The target is nitrilase/cyanide hydratase and apolipoprotein N-acyltransferase.

Target sequence, possibly a single domain: MKQSERVEQLLNLIQENPGLRICPMVDSEVVADDCYGWWVASWGEAKVEEIWNDDERVYIRSEDEDGLIEVLFDNDDDLTEEEAEKIVSSYEWEKVIAVRIHP

Starting nanobody, numbered sequentially along the chain: DVQLVESGGGLVQAGGSLRLSCAASGFLEYVILMYWGRQAPGKGREWVSGITVRNGTTYYASSVKGRFTISRDNAKNTLYLQMNNLKPEDTALYYCATFKPIAKNSPLVHRYWGQGTQVTVSS

This is the structural model for those sequences.
């Protein structure tokens, strides 16, 4: 996909969601080492996502929900699937316009 | 380190109403979800209704939706369940429960229970 199409996608999302925070999500491969203050990267896909930061990493609900549920089951044998789903739904998810940034 | 005390149960005729209360105390910081469950004699536990602490989002089991209303008084740390149009199948021990993260910003949680309050609905 050309960069111009990706920028147009983002503009449409901003127009449709004027109150949402724009959240750049930088691929770890963009930062090759810590010798430079700035790295040049490519503009990637933009999408409305729910995200949550637990102070160690960022979770993306559409990608990480099943893994979070599995971790809960591993730590409580008495937990039901319904209970796990409700717990994950109760995290401090923030709805954002997530913009991927690639090498 | 969370204590939950339920009250408001009793005997009621079918079609009647009851209001359950759950007083929460102790270390309530970071509690994320409070809910009501119930257990009828000889049956497993059933999720009834829950409410998130942060946003106040409510959840209901299909068997009680439209008849039961969950609410919370943040100032008193008290959870309520208004039960209307009660049916004999609603007869159960109703208990209050909460999930609290094991540490600030942890996805893992501890579960805390109350002792429960008996609701009996006669035909």
């Amino acid at each position: 996909m050309k960069q111009s199409e990706r920028v147009e996608q983002l503009l449409n999302l901003i127009q449709e969601n004027p109150g949402l925070r724009i959240c750049p999500m930088v691929d770890s491969e963009v930062v090759a080492d810590d010798c430079y203050g700035w790295w040049v990267a490519s503009w990637g896909e933009a999408k409305v996502e729910e995200i949550w930061n637990d102070d160690e990493r960022v979770y993306i609900r559409s990608e990480d929900e099943d893994g979070l549920i599995e971790v809960l089951f591993d730590n409580d044998d008495d937990l039901t699937e319904e209970e796990a789903e409700k717990i994950v739904s109760s995290y401090e998810w923030e709805k954002v316009i997530a913009v991927r940034i690639h090498p | 380190d969370v204590q939950l005390v339920e009250s408001g149960g009793g005997l009621v005729q079918a079609g009647g109403s009851l209001r359950l209360s759950c007083a929460a105390s102790g270390f309530l910081e970071y509690v994320i979800l409070m809910y009501w469950g119930r257990q009828a004699p000889g049956k497993g536990r059933e999720w009834v209704s829950g409410i998130t602490v942060r946003n106040g989002t409510t959840y209901y089991a299909s068997s009680v939706k439209g008849r039961f209303t969950i609410s919370r008084d943040n100032a008193k740390n008290t959870l309520y369940l208004q039960m209307n149009n009660l049916k004999p199948e609603d007869t159960a021990l109703y208990y209050c429960a909460t999930f609290k993260p094991i540490a600030k910003n942890s996805p893992l949680v501890h579960r805390y229970w109350g002792q429960g309050t008996q609701v009996t609905v006669s035909s």

All structures and binding changes here come from computed predictions of each variant's interface, not from measurement.

Problem 1. In the binder's CDR3 loop, Leu108 rests against Val71 and Asn75 of a target helix. What happens with tyrosine in place of Leu108?

Solution. The variant ranks lower, so the starting nanobody remains the working design. No reliable binding arrangement emerges, leaving the cause uncertain, though the ring may be too bulky for this spot.

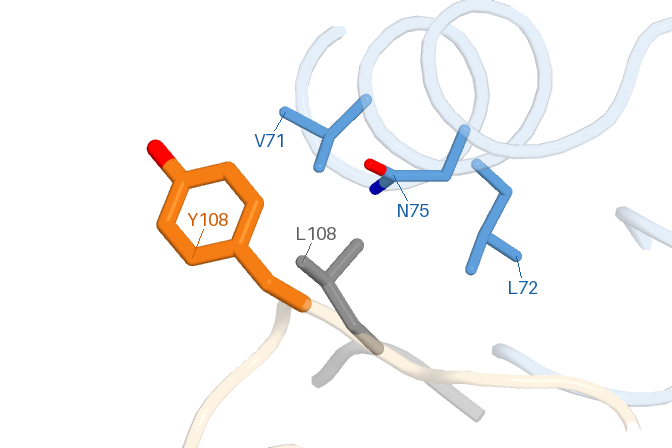
Tyrosine (orange) in place of Leu108 (gray), with target residues Val71, Leu72 and Asn75 in blue. The close-ups each come from a single predicted structure, whose polar contacts are dashed; the text counts only contacts that most of the models share.

Problem 2. Asn105 in CDR3 touches the target's Asp54 and hydrogen-bonds to its Asp55. How does methionine in place of Asn105 fare?

Solution. Predicted binding is weaker. The new contacts cannot be assigned with confidence, but methionine's side chain donates no hydrogen bond and probably suits this acidic loop poorly.

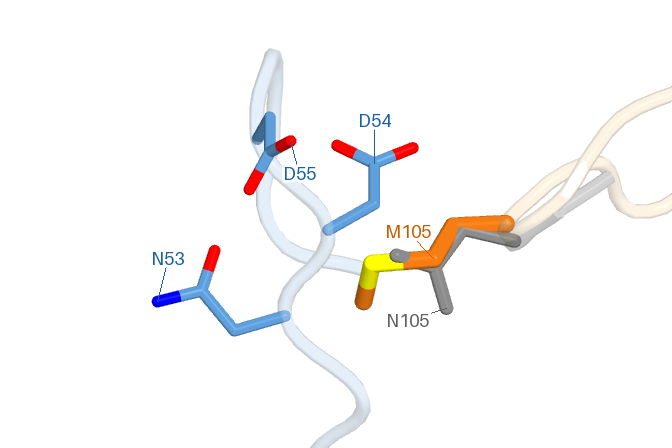
Methionine in place of Asn105, beside target Asn53, Asp54 and Asp55.

Problem 3. This step puts methionine in place of Thr52 in CDR2 and asparagine in place of Pro107 in CDR3. The threonine touches target Ser90, while the proline lies against target Trp52, Leu68 and Tyr91, its backbone hydrogen-bonded to the last. What follows?

Solution. The pair ranks worse, and its placement on the target is uncertain. Losing proline's fit among hydrophobic side chains is a plausible cost, but either substitution could be responsible.

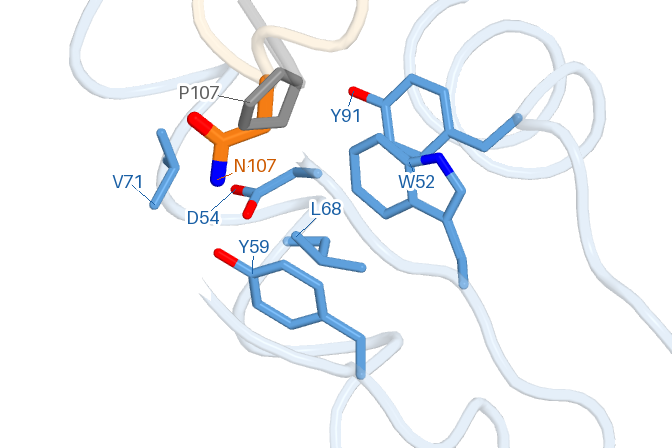
Asparagine in place of Pro107, with target residues including Trp52, Leu68 and Tyr91.

Problem 4. What is the effect of glycine in place of Leu108, the CDR3 residue that meets target Val71 and Asn75?

Solution. The modelled interface deteriorates, with no dependable structure to inspect. Glycine removes the hydrophobic side chain and may also loosen the loop.

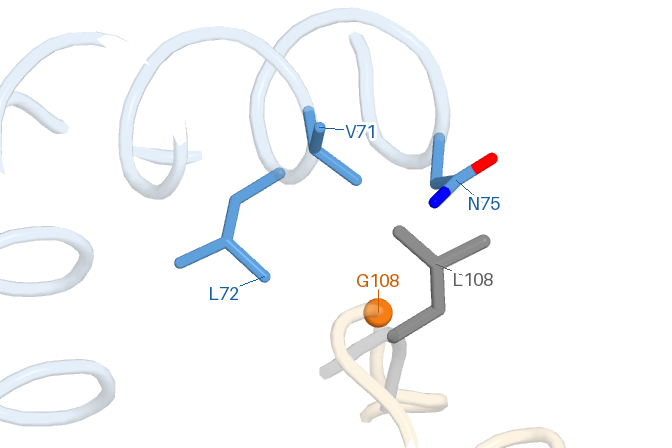
Glycine in place of Leu108, near target Val71, Leu72 and Asn75.

Problem 5. Against the same target residues, Val71 and Asn75, how does aspartate in place of Leu108 compare?

Solution. It ranks lower than the working design. Its contacts are unresolved, but a charge beside target Val71 would probably be costly to shield from water.

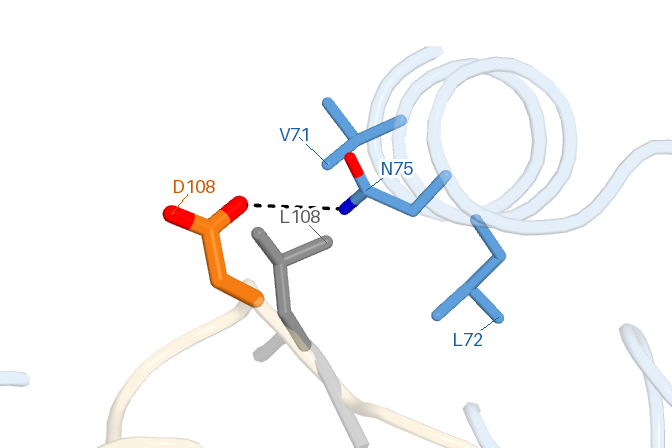
Aspartate in place of Leu108, near target Val71, Leu72 and Asn75.

Problem 6. Ile102 in CDR3 has no consistent contact with the target. Does proline in place of Ile102 matter?

Solution. Predicted binding is weaker, and the complex has no well-defined arrangement. No direct contact explains this, but proline restricts the backbone and could reshape CDR3.

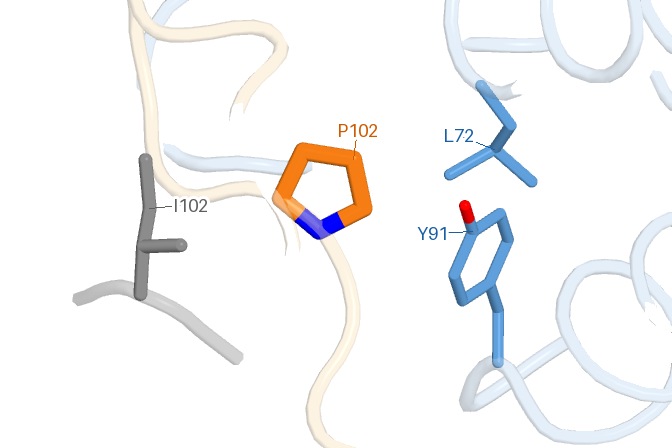
Proline in place of Ile102, overlaid on the earlier design's pose, with target Leu72 and Tyr91.

Problem 7. CDR2 receives asparagine in place of Thr52 and tyrosine in place of Arg54. The old residues touch target Ser90 and Glu92, respectively. How does the pair rank?

Solution. It ranks higher and becomes the working design. Asn52 still meets target Ser90, and Tyr54 lies against target Glu92. The partners are unchanged, so the gain may reflect a better fit, and neither substitution can be credited alone.

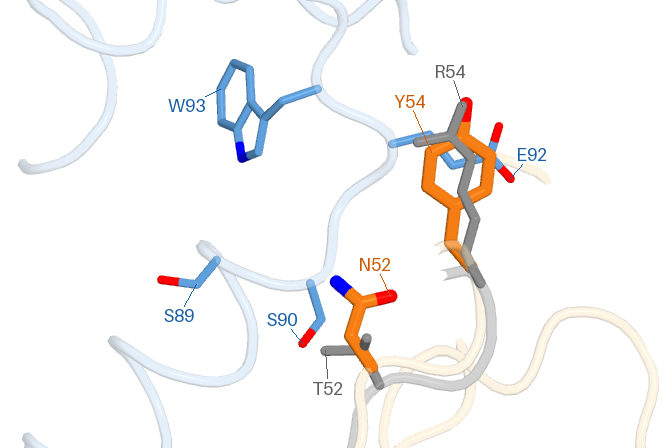
Asparagine in place of Thr52 and tyrosine in place of Arg54, with target Ser89, Ser90, Glu92 and Trp93.

Problem 8. In CDR1, Leu33 touches target Lys86, and Tyr35 hydrogen-bonds to target Glu83. What comes of tyrosine in place of Leu33 together with arginine in place of Tyr35?

Solution. The variant ranks far worse and cannot be placed reliably. Although arginine could in principle pair with glutamate, the new side chains may crowd the target helix. Their separate effects are unknown.

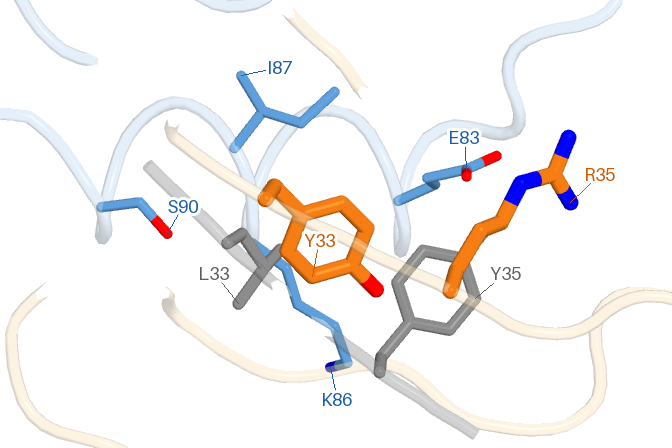
Tyrosine in place of Leu33 and arginine in place of Tyr35, with target Glu83, Lys86, Ile87 and Ser90.

Problem 9. The binder's Tyr59, in CDR2, leans against target Lys86. What does aspartate in place of Tyr59 do?

Solution. The modelled interface improves, and the substitution is carried forward. Asp59 forms a salt bridge with the lysine, the likely source of the gain. Nearby, binder Leu33 picks up target Ser90, while binder Ile32 and Asn52 lose it, and Ile32 also leaves target Tyr91.

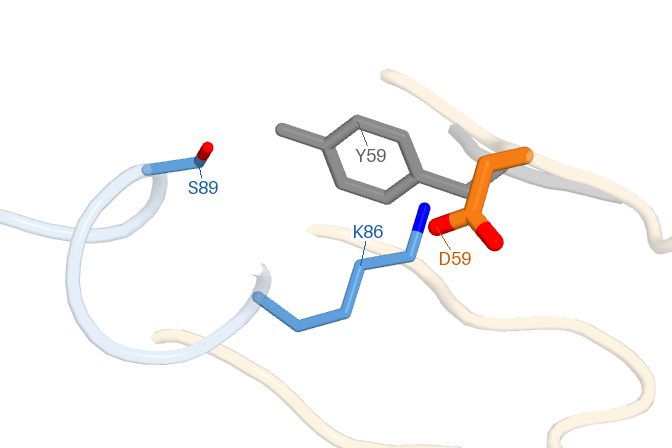
Aspartate in place of Tyr59, with target Lys86 and Ser89.

Problem 10. Binder Asp59 now pairs with target Lys86, while His110 in CDR3 has no lasting target contact. What happens with tyrosine in place of Asp59 and arginine in place of His110?

Solution. This variant ranks lower. Tyr59 touches the lysine without a salt bridge, Arg110 finds no regular partner, and framework Arg45 loses its links to target Asp78 and Glu83. Given the previous step, losing Asp59 probably contributes, while the effect of Arg110 is not isolated.

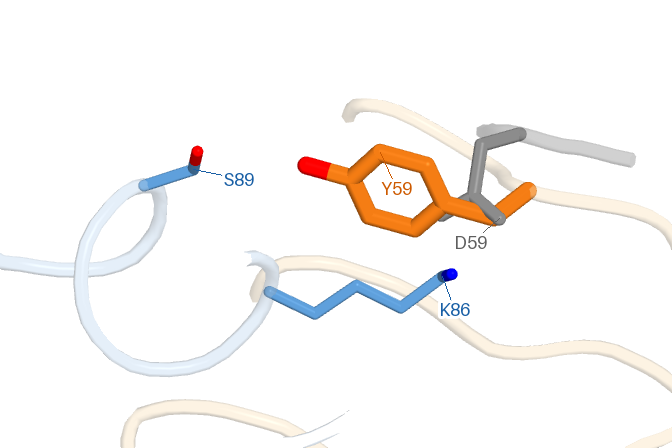
Tyrosine in place of Asp59, with target Lys86 and Ser89.

Problem 11. Phe99 in CDR3 spans target Leu79, Glu83 and Ile87. How does leucine in place of Phe99 perform?

Solution. Predicted binding is much weaker. Of those partners, Leu99 reaches only Ile87, and binder Pro107 and Val109 lose their packing against target Tyr91 and Ile87, respectively. The broad ring seems to fill a space that a smaller hydrophobic group cannot.

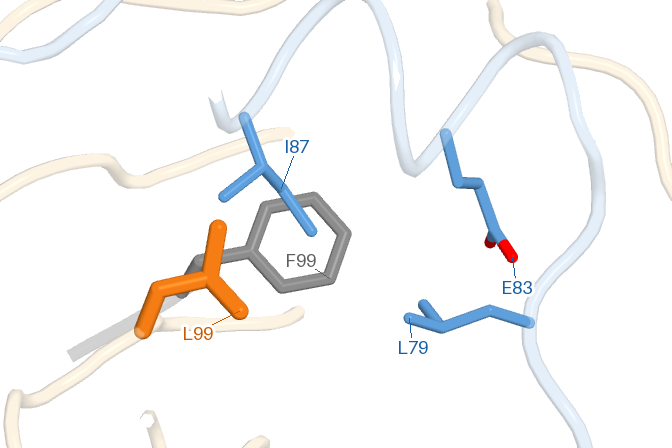
Leucine in place of Phe99, with target Leu79, Glu83 and Ile87.

Problem 12. Arg111 in CDR3 forms salt bridges with target Asp76 and Glu83 and touches target Leu79. What results from lysine in place of Arg111?

Solution. The design ranks worse. Lys111 only grazes those residues and target Asp78. Positive charge alone appears insufficient, perhaps because this acidic patch needs arginine's longer reach and broad hydrogen-bonding tip.

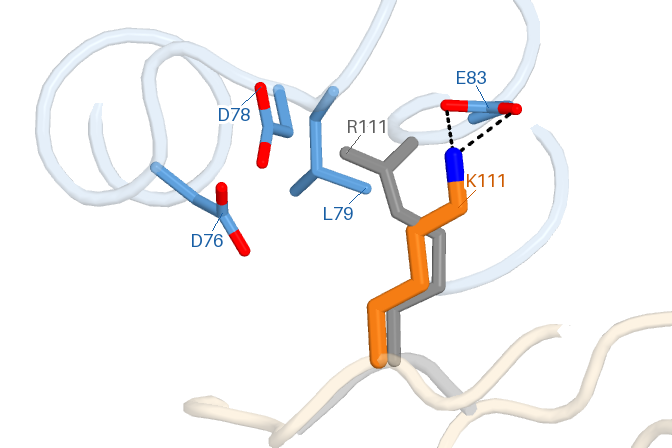
Lysine in place of Arg111, with target Asp76, Asp78, Leu79 and Glu83.

Problem 13. Val109 in CDR3 sits against target Ile87. How does methionine in place of Val109 compare?

Solution. The ranking is essentially unchanged, and the working design keeps valine. Met109 meets the same isoleucine, suggesting that either hydrophobic side chain can serve here.

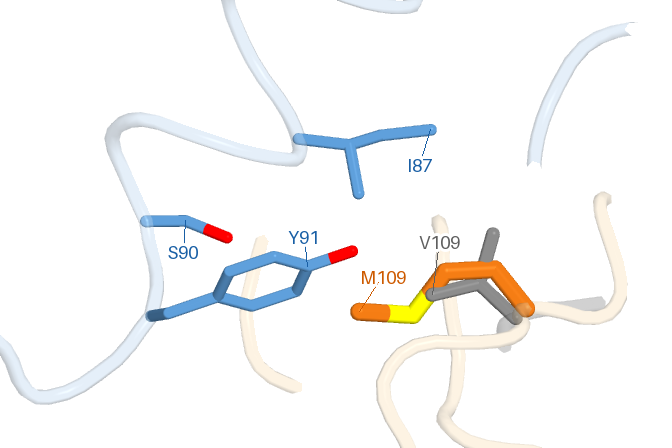
Methionine in place of Val109, with target Ile87, Ser90 and Tyr91.

Problem 14. Ser106 in CDR3 lightly brushes target Trp52 and Tyr91. What follows from asparagine in place of Ser106?

Solution. The modelled interface deteriorates. Asn106 skims only the tryptophan, while packing is lost between binder Pro107 and target Tyr91 and between binder Leu108 and target Asn75. The larger side chain may push its neighbours out of position.

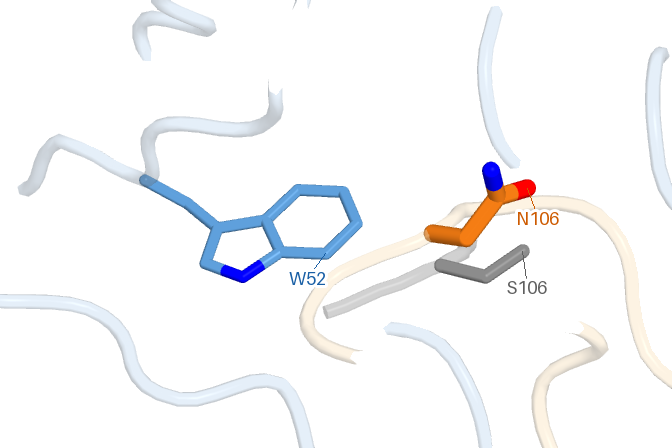
Asparagine in place of Ser106, beside target Trp52.

Problem 15. This step combines threonine in place of Ser106 with methionine in place of Val109. The serine sits at the fringe of target Trp52 and Tyr91, and the valine touches target Ile87. What is the outcome?

Solution. The combination ranks lower. Thr106 has only a faint contact with target Trp52, whereas Met109 touches target Ile87 and Tyr91 and makes a backbone hydrogen bond to target Asn75. The contacts do not explain the decline, but since Met109 alone is neutral, threonine is the likelier cause.

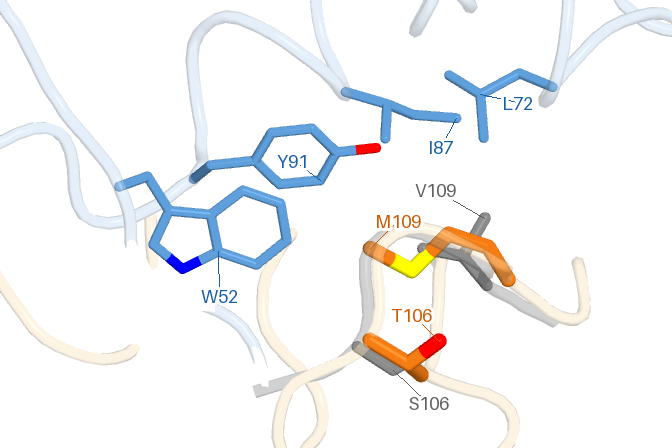
Threonine in place of Ser106 and methionine in place of Val109, with target Trp52, Leu72, Ile87 and Tyr91.

Problem 16. What about tryptophan in place of Ser106, the CDR3 residue in glancing contact with target Trp52 and Tyr91?

Solution. Predicted binding is far weaker. Trp106 does settle against both aromatic residues, but binder Phe99 loses target Leu79 and Glu83. Accommodating the large ring may shift CDR3, and all the substitutions tried at this position are consistent with a need for small size.

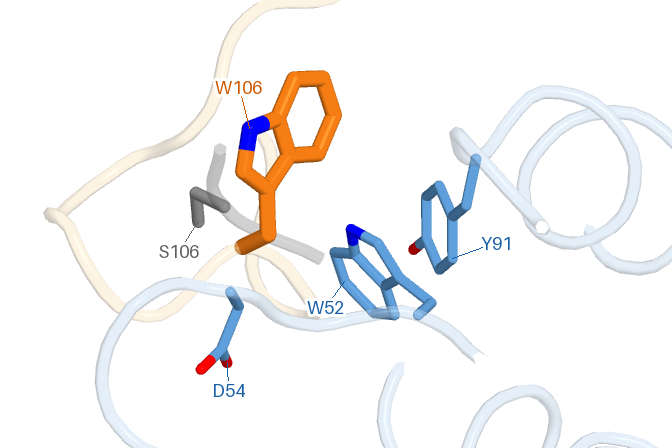
Tryptophan in place of Ser106, with target Trp52, Asp54 and Tyr91.

Problem 17. In the working design, Pro107 nestles against target Trp52 and Tyr91, with a backbone hydrogen bond to the latter. How does serine in place of Pro107 fare?

Solution. It ranks worse. Ser107 keeps the tryptophan contact but loses its hold on the tyrosine, and binder Leu108 parts from target Asn75. Proline probably supplies both a nonpolar surface and a fixed bend in the loop.

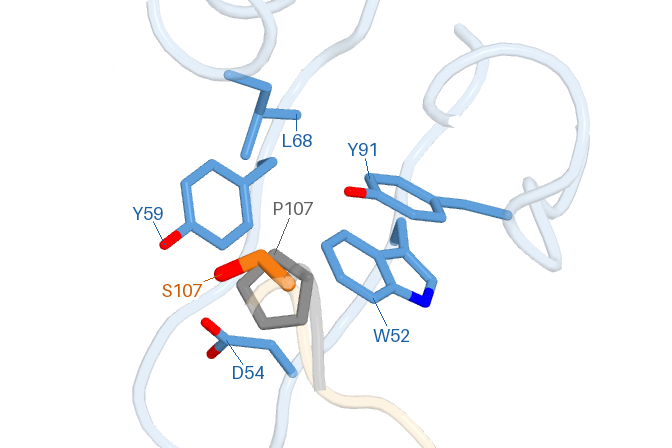
Serine in place of Pro107, with target residues including Trp52, Leu68 and Tyr91.

Problem 18. With the CDR2 substitutions present, binder Leu108 touches target Asn75. What does tyrosine in place of Leu108 do in this setting?

Solution. The modelled interface deteriorates, as in the first step. Tyr108 meets target Val71 instead, binder Pro107 loses its packing and hydrogen bond with target Tyr91, and binder Val109 leaves target Ile87. The ring seems to fit only at its neighbours' expense.

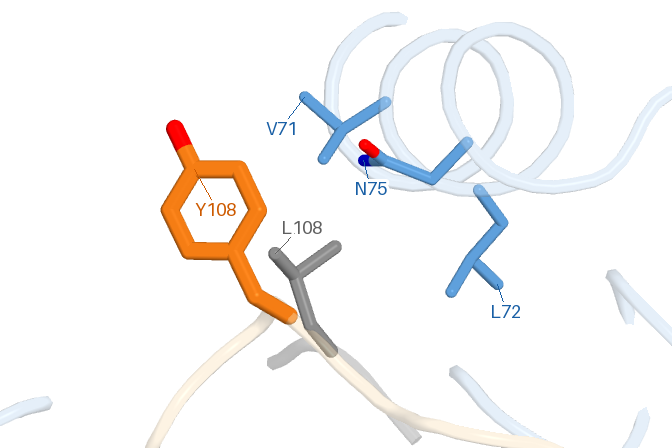
Tyrosine in place of Leu108, with target Val71, Leu72 and Asn75.

Problem 19. Pro101 in CDR3 makes no sustained contact with the target. What happens with leucine in place of Pro101?

Solution. Predicted binding is stronger, and the substitution joins the working design. Leu101 reaches target Tyr91, binder Ile32 regains target Ser90 and Tyr91, and binder Asn52 returns to that serine. Added hydrophobic cover for the tyrosine, perhaps helped by a freer backbone, appears to outweigh the contacts lost by binder Leu33 with target Ser90 and by binder Arg45 with target Asp78 and Glu83.

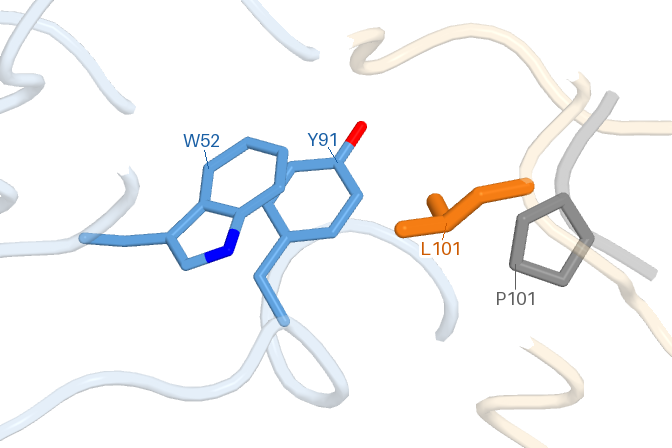
Leucine in place of Pro101, with target Trp52 and Tyr91.

The best design of the series carries Asn52, Tyr54, Asp59 and Leu101. It ranks far higher than the starting nanobody, and its interface is predicted with confidence.

Its sequence is: DVQLVESGGGLVQAGGSLRLSCAASGFLEYVILMYWGRQAPGKGREWVSGINVYNGTTDYASSVKGRFTISRDNAKNTLYLQMNNLKPEDTALYYCATFKLIAKNSPLVHRYWGQGTQVTVSS

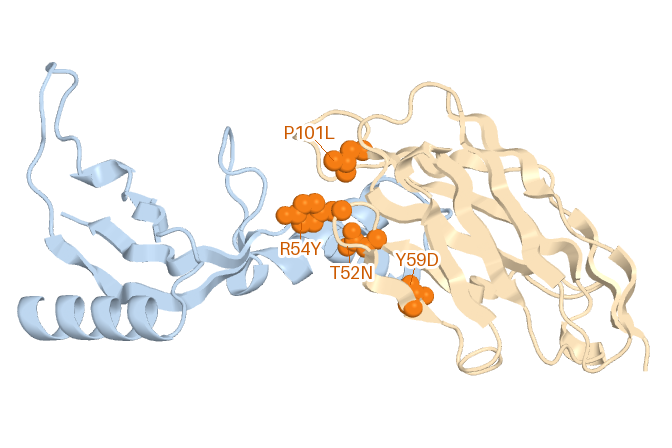
The whole final complex, with the target pale blue, the binder pale orange and the side chains that differ from the start as orange spheres.

The predictions favor a binder whose CDR3 covers the target's hydrophobic surface with side chains of well-matched size. Phe99 lays an aromatic ring over target Leu79 and Ile87, Leu101 covers target Tyr91, and Pro107 fits against target Trp52, Leu68 and Tyr91. Leucine is preferred at binder position 108 and a small serine at 106, while 109 accepts valine or methionine.

Around this core, they favor complementary charges: aspartate at binder position 59 for target Lys86, and arginine at 111 for the acidic patch around target Glu83. In the final model, binder Lys104 pairs with target Asp55, and the polar Asn105 hydrogen-bonds to target Asn53 and Glu56. In CDR2, Asn52 and Tyr54 are supported as a pair, meeting target Ser89, Ser90 and Glu92.

The substitutions to avoid most, by these predictions, are leucine at binder position 99, tryptophan at 106, and tyrosine at 33 combined with arginine at 35. Smaller penalties follow proline at 102, methionine at 105, asparagine and probably threonine at 106, serine at 107, lysine at 111, and tyrosine, glycine or aspartate at 108. A new contact is unlikely to help if it costs the packing of the binder's Phe99 or Pro107.